# Designing an antibody against a dienelactone hydrolase domain-containing protein

How can an antibody grip a surface where acidic and basic side chains lie among small hydrophobic patches? Every polar group it covers gives up water and needs a partner in return. That is the problem at this site, formed mostly by helix and strand, on a dienelactone hydrolase domain-containing protein from Verrucomicrobiota.

Target sequence: MDLTRIYLTGNSMGGYGSWLWGGNSPEHFAAIAPIVGGIGAGGPKAVTKDLDKWAKNLAKVPVYAFAGAKDKVVPAERSERMVSAIRKAGGKLARIKIYPNEGHGAKRLVISSAEYYEWMFSQKRK

Starting antibody Fv: VH: QITLKESGPTLVKPTQTLTLTCTFSGFSLTEIGTGVSWIRQPPGKALEWLASILYYGDKYNNPSLKSRLTVTKDTSKNQVVLTMTNMDPVDTATYYCARIRYVSLDNLWLDVWGQGTLVTVSS VL: DIQMTQSPSSLSTSVGDRVTITCRASQGISNYLAWYQQKPGKAPKLLIYAANTLHSGVASRFSGSGSGTDFTFTISSLQPEDVATYFCQQSLLGLLTFGQGTKLEIK

This is the structural model for those sequences.
């Protein structure tokens, strides 16, 4: 097992899980890719009180978030807010892609894209 | 139709604070993937980006000027305000506001520009 | 801190000629580049974004290419109304930098 190539990703609740696990314990992962994921407990639109703590932790690992501009379940703003916080905490590798015509189902485009896999598998934990 | 218009003083004295207002119509700063930037252009010279504010309130300032710049928005009035402190004659320029469009926080472009307002800094 | 260097700084050519303008970034910026046209006394106008995507309503004689550090803007057949100054702009990390501009004239 190559411990330098463990990746964290997921869609919807798995996207939230990716933010949560990476936000608390980033050291295990070569990269983190939340897809349409919320940034707090208590519902898809919730915002964690630990945002700054998550941001400092996530600043230590490559992050690529994916969101749908028309997502009525988890607003794209949640992923934008998290990525912006990560960058301001020093995580300049953090990125986001916003699909202008997609809603909560944006996963379909993400997992069918070469960009997603090429980015993820190019990452190696130090 | 999308329009932006810059307003504020056209003449300021050195050391004064410049306040410019961008009033826009045809879009709202609640729309995903939008923002407003301020850009200036000294007469006959290149464009220089000053500051940006995105629809959810996130802000970016030109690092070479960051201590002098404040950008804020009033979404209900469709306005963005730039404040620039300690003006100097070298800051004489045409000041533009422009709408940002983006699909990522690294890929942003300015698709509609205001007409610009010339601000002269002179004693 | 990304520098954008345009070449040439000025250019004089004939109607119908192919025009090529380049921008070089001081570090890799993927395809995060836009091109603008500015006529005297007017605000800039967006022509191209994402290095090669033509903005809505822009004539097809304009095109862009490149990625990484080297980018090219092309007018396939120069028209009289294309007399202007052209600027590139990068946006990596949400920080915008413009090239110094290329002044295009008809001789």
């Amino acid at each position: 097992m190559d411990l330098t190539r463990i990746y964290l990703t997921g869609n919807s609740m798995g996207g939230y899980g990716s933010w949560l696990w990476g936000g608390n314990s980033p050291e295990h992962f070569a990269a983190i890719a939340p897809i349409v994921g919320g940034i707090g407990a208590g519902g898809p639109k919730a915002v964690t009180k630990d945002l700054d703590k998550w941001a400092k932790n996530l600043a230590k690992v490559p992050v690529y978030a994916f969101a749908g501009a028309k997502d009525k379940v988890v607003p794209a703003e949640r992923s934008e807010r998290m990525v912006s916080a990560i960058r301001k905490a020093g995580g300049k590798l953090a990125r986001i892609k916003i699909y202008p015509n997609e809603g909560h189902g944006a996963k379909r485009l993400v997992i069918s894209s070469a960009e997603y896999y090429e980015w993820m598998f190019s990452q190696k934990r130090k | 139709q999308i329009t932006l218009k810059e307003s504020g003083p056209t003449l300021v004295k050195p050391t004064q604070t410049l306040t410019l207002t961008c009033t826009f119509s045809g879009f709202s700063l609640t729309e995903i993937g939008t923002g407003v930037s301020w850009i200036r252009q000294p007469p006959g010279k290149a464009l220089e980006w000053l500051a940006s504010i995105l629809y959810y309130g996130d802000k970016y300032n030109n690092p070479s000027l960051k201590s002098r710049l404040t950008v804020t928005k009033d979404t209900s009035k469709n306005q963005v305000v730039l404040t620039m402190t300690n003006m100097d004659p070298v800051d004489t320029a045409t000041y533009y506001c422009a709408r940002i469009r983006y699909v990522s926080l690294d890929n942003l472009w300015l698709d509609v520009w205001g007409q610009g307002t010339l601000v002269t800094v002179s004693s | 801190d990304i520098q954008m260097t345009q070449s040439p700084s000025s250019l004089s050519t004939s109607v119908g000629d192919r025009v090529t303008i380049t921008c070089r970034a001081s570090q890799g910026i993927s395809n995060y580049l836009a091109w603008y046209q500015q006529k005297p006394g007017k605000a800039p106008k967006l022509l191209i974004y994402a290095a090669n995507t033509l903005h809505s309503g822009v004539a097809s004689r304009f095109s862009g290419s490149g990625s990484g550090t080297d980018f090219t803007f092309t007018i396939s057949s120069l028209q009289p109304e294309d007399v202007a100054t052209y600027f590139c702009q990068q946006s990596l990390l949400g920080l915008l930098t413009f090239g110094q501009g290329t002044k295009l004239e008809i001789k």

Residues are numbered sequentially along each chain. All structures and binding effects described here are computed, and none is measured.

1. What follows from V to T at heavy position 103, where the CDR-H3 backbone hydrogen-bonds to the backbone of target I98? The modelled interaction gets much stronger, and the variant becomes the current lead. T103 makes the same bond, so the contacts do not explain the gain. A similarly branched but more polar side chain may suit this strand edge.

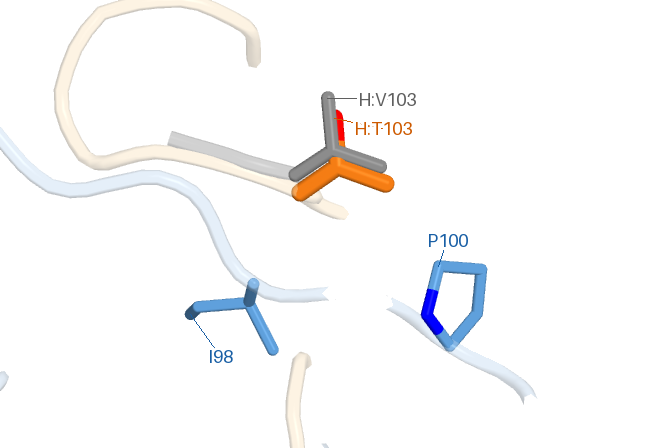
Heavy V to T at position 103 near target I98 and P100, with the old side chain gray, the new one orange and target residues blue. Dashes in these pictures mark polar contacts in a single prediction; the text counts only contacts that most of the models share.

2. Light Y32, in CDR-L1, only grazes target R95. What does Y to R at position 32 do? It is computed to be highly unfavorable and is dropped. The model finds no reliable placement for this antibody, so repulsion between the two arginines is only a plausible explanation.

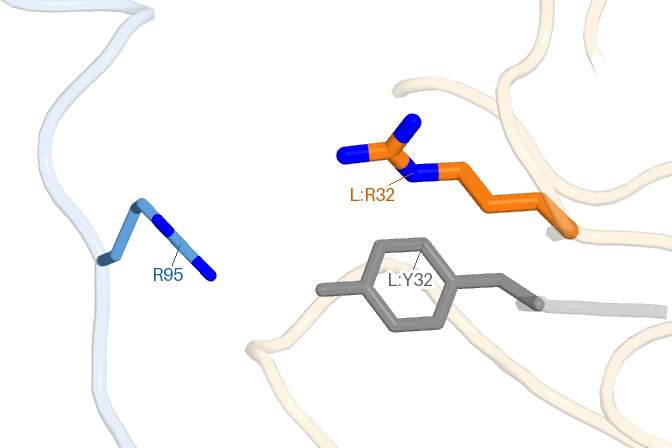
Light Y to R at position 32, with target R95.

3. Heavy Y56, in CDR-H2, rests against target E77 and E80 on the helix. How does Y to N at position 56 fare? The variant is expected to be a much stronger binder and takes over as the current lead. N56 hydrogen-bonds to target E80, heavy I32 gains contact with target E80 and I98, and heavy L105 trades target V83 for E80. The new bond may help, as may relief from an awkwardly fitting tyrosine.

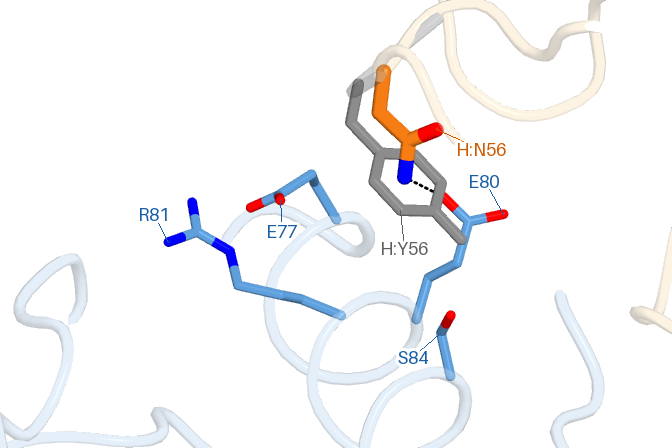
Heavy Y to N at position 56, with target E77, E80, R81 and S84.

4. Heavy I32, in CDR-H1, now touches target A69, A76, E80 and I98. Does I to L at position 32 matter? The modelled interaction gets weaker, so isoleucine stays. Leucine reaches only target A69 and I98, while heavy N56 moves its hydrogen bond from target E80 to E77. The different branching appears to unsettle nearby contacts.

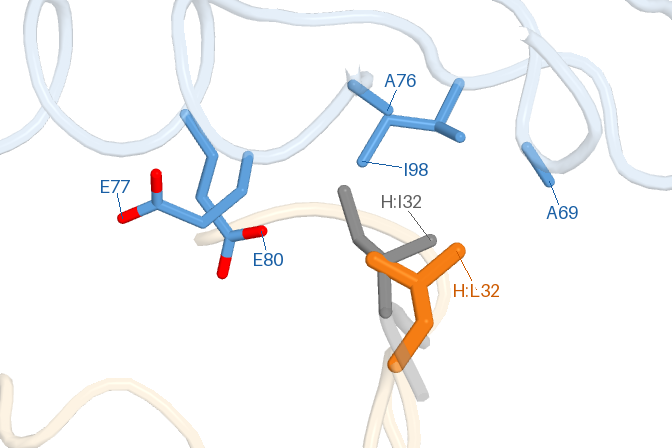
Heavy I to L at position 32, with target A69, A76, E77, E80 and I98.

5. Heavy Y102, in CDR-H3, hydrogen-bonds to target E80 and lies against both it and target I98. What happens with Y to F at position 102? By the model, the variant is far less likely to bind, and it is set aside. No dependable structure emerges, but phenylalanine lacks only the hydroxyl, which suggests that the bond to the carboxylate is important.

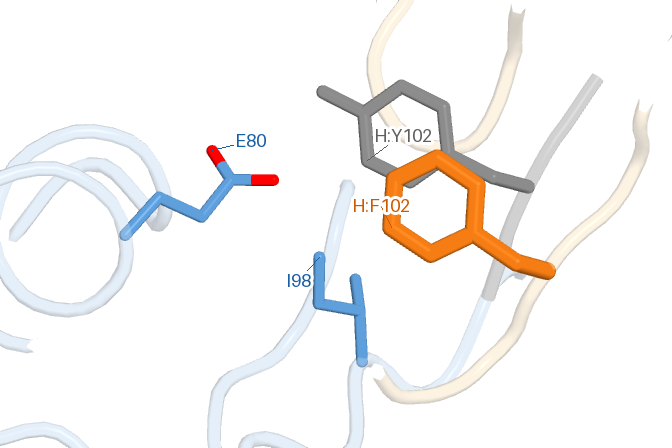
Heavy Y to F at position 102, with target E80 and I98.

6. In the current lead, heavy S104 in CDR-H3 brushes target I96, and light Y32 hydrogen-bonds to target R95. What comes of pairing S to T at heavy position 104 with Y to F at light position 32? The pair is computed to be unfavorable, and neither is kept. T104 lightly touches target I96 and K97, light F32 has no lasting contact, and heavy N56 loses its bond to target E80. The lost bonds may be the cost, though either mutation could be responsible.

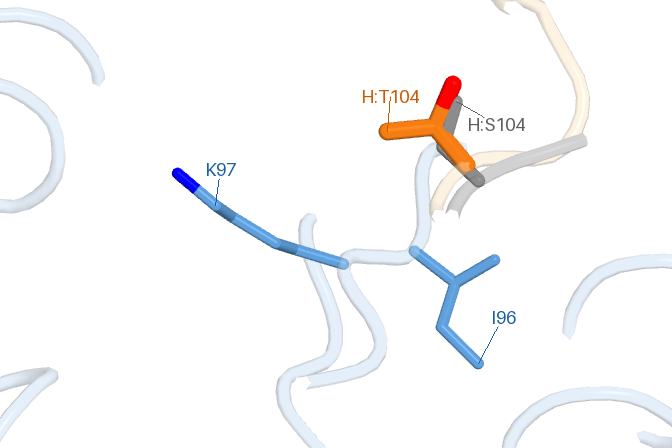
Heavy S to T at position 104, with target I96 and K97.

7. Heavy D106, also in CDR-H3, forms a salt bridge with target R87. What if D to N at position 106 accompanies S to T at heavy position 104, beside target I96? A much weaker binder is expected, and the current lead stands. Its placement is too uncertain to show contacts. Losing the charge that pairs with R87 is a likely cause, but neither mutation is tested alone.

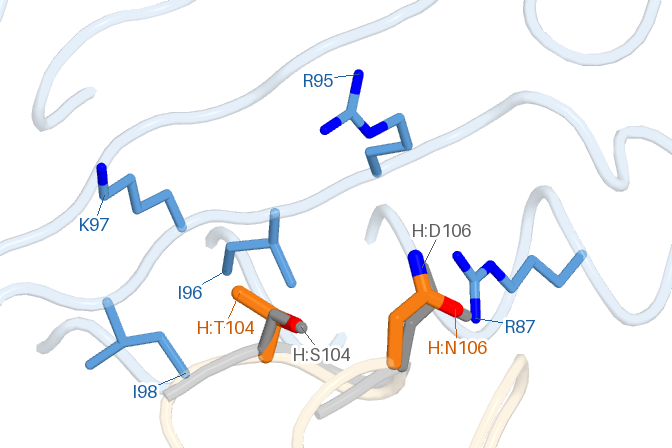
Heavy S to T at position 104 and D to N at position 106, laid onto the earlier design's pose, with target R87, R95, I96, K97 and I98.

8. Heavy N56 hydrogen-bonds to target E80. What is the effect of N to F at position 56? The modelled interaction is about unchanged, and the current lead keeps asparagine. F56 spreads over target E77, E80, R81 and S84, while heavy I32 loses target A76, E80 and I98, so gains and losses may cancel. Since phenylalanine is tolerated, tyrosine's drawback here is probably its hydroxyl.

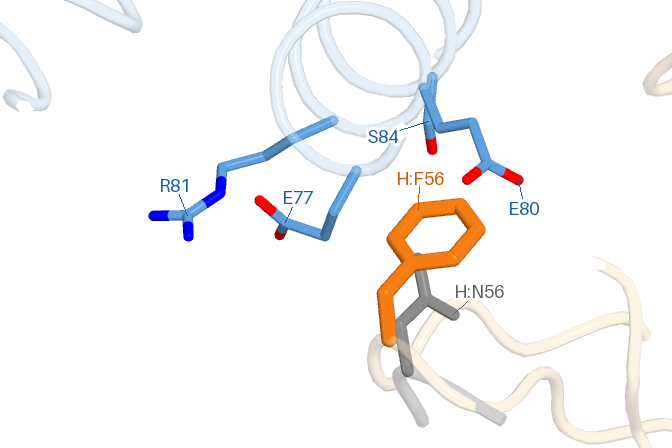
Heavy N to F at position 56, with target E77, E80, R81 and S84.

9. Heavy Y55, in CDR-H2, covers target E77 and E80 and hydrogen-bonds to the latter, while light Y32 bonds to target R95. How do Y to R at heavy position 55 and Y to F at light position 32 fare together? They are computed to be strongly unfavorable and are discarded. R55 touches target E77 and forms a salt bridge with E80, but heavy N56 loses its bond to that glutamate, and light F32 lets go of the target. The new charge pair apparently cannot offset these losses, and the blame cannot be divided.

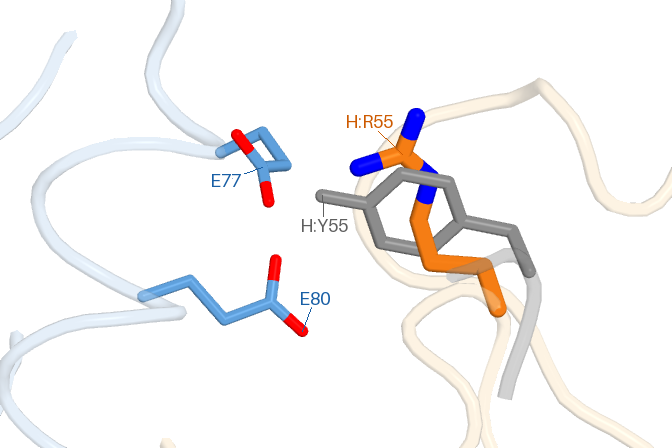
Heavy Y to R at position 55, with target E77 and E80.

10. What about Y to N at heavy position 55 alone, replacing the same ring over target E77 and E80? The modelled interaction gets much weaker, so tyrosine remains. N55 scarcely reaches target E80, and heavy L105 loses contact with it. The short amide probably cannot supply the ring's surface or reach.

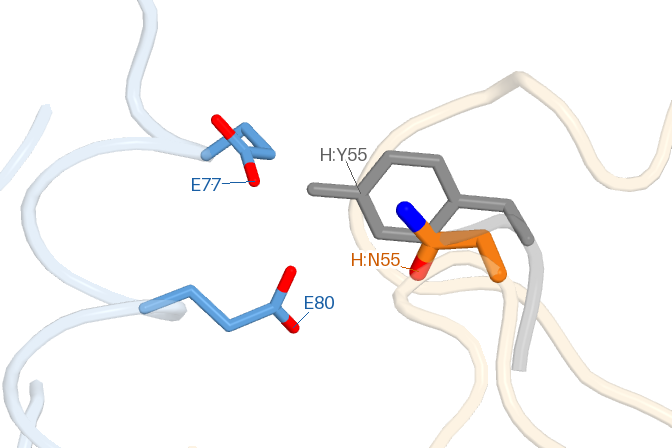
Heavy Y to N at position 55, with target E77 and E80.

11. Light L93, in CDR-L3, skims target R87 and K92. What does L to W at position 93 change? The variant is about as likely to bind, by the model, and leucine is retained. Tryptophan lies more fully against both residues, which suggests that extra contact here is worth little.

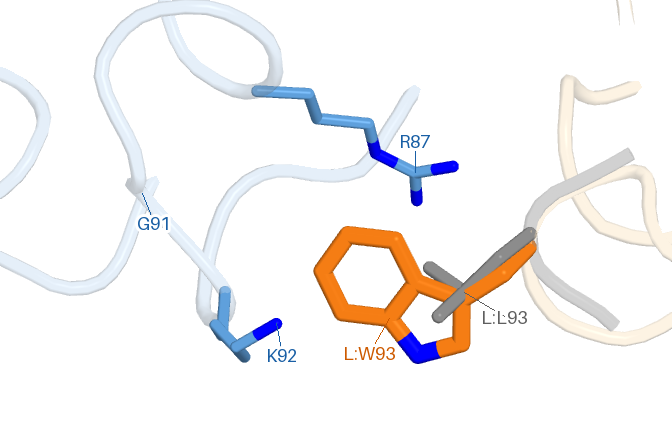
Light L to W at position 93, with target R87, G91 and K92.

12. Heavy S104 makes only glancing contact with target I96. How does S to K at position 104 turn out? The variant is expected to be a far weaker binder and is not kept. K104 forms a salt bridge with target E115 but also presses against target K97. Like-charge repulsion, perhaps with crowding, seems to outweigh the bridge.

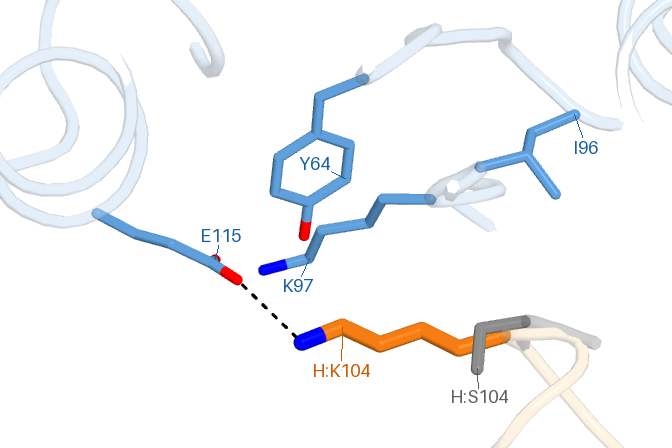
Heavy S to K at position 104, with target Y64, I96, K97 and E115.

13. Heavy I32 touches target A69, A76, E80 and I98, and heavy N56 bonds to target E80. What results from I to V at position 32 with N to F at position 56? The combination is computed to be favorable and becomes the current lead. V32 touches only target A69, F56 covers target E77, E80, R81 and S84, and heavy L105 shifts from target E80 to V83. Because F56 alone is neutral in trial 8, valine appears to supply the gain in this setting, perhaps by leaving room for the ring to settle.

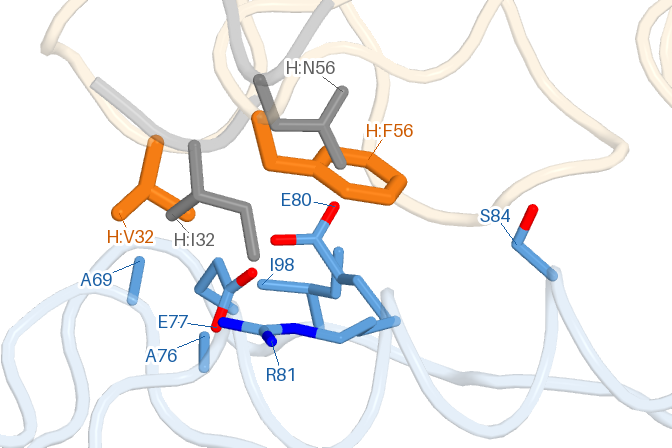
Heavy I to V at position 32 and N to F at position 56, with target A69, A76, E77, E80, R81, S84 and I98.

14. Heavy T103 shares a backbone hydrogen bond with target I98, and light L93 now leans on target R87. What do T to S at heavy position 103 and L to H at light position 93 do together? The variant is less likely to bind, by the model, and the current lead holds. S103 keeps the backbone bond, while H93 only grazes target R87 and K92. Lost branching, looser packing or both could explain the result.

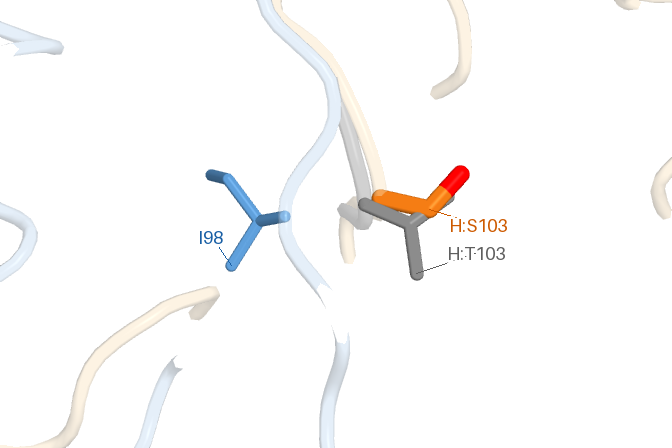
Heavy T to S at position 103, with target I98.

The best design overall comes from trial 13 and differs from the start by heavy V32, F56 and T103. It is expected to be a much stronger binder than the start, and its interface is predicted with confidence.

Final sequence: VH: QITLKESGPTLVKPTQTLTLTCTFSGFSLTEVGTGVSWIRQPPGKALEWLASILYFGDKYNNPSLKSRLTVTKDTSKNQVVLTMTNMDPVDTATYYCARIRYTSLDNLWLDVWGQGTLVTVSS VL: DIQMTQSPSSLSTSVGDRVTITCRASQGISNYLAWYQQKPGKAPKLLIYAANTLHSGVASRFSGSGSGTDFTFTISSLQPEDVATYFCQQSLLGLLTFGQGTKLEIK

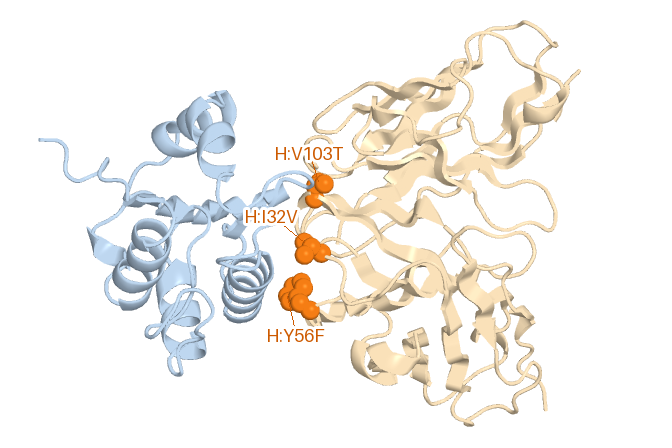
The final complex, with the target pale blue, the antibody pale orange and side chains that differ from the start as orange spheres.

The predictions favor surrounding target E80 with tyrosines at heavy 55 and 102, each offering a ring and a hydrogen bond. Heavy 56 accepts asparagine or phenylalanine, with the best result from phenylalanine paired with a small, branched valine at heavy 32. Along the target strand, they favor threonine at heavy 103, bonded through its backbone to target I98, and a small serine at heavy 104. The best design also keeps hydrophobic heavy L105 against target V83 and I96, and acidic heavy D58 and D106 opposite target K88 and R87, respectively. Extra bulk at light 93 brings no predicted gain. The predictions argue against tyrosine at heavy 56, leucine at heavy 32, replacing the tyrosines at heavy 55 or 102, and positive charges near target R95 or K97.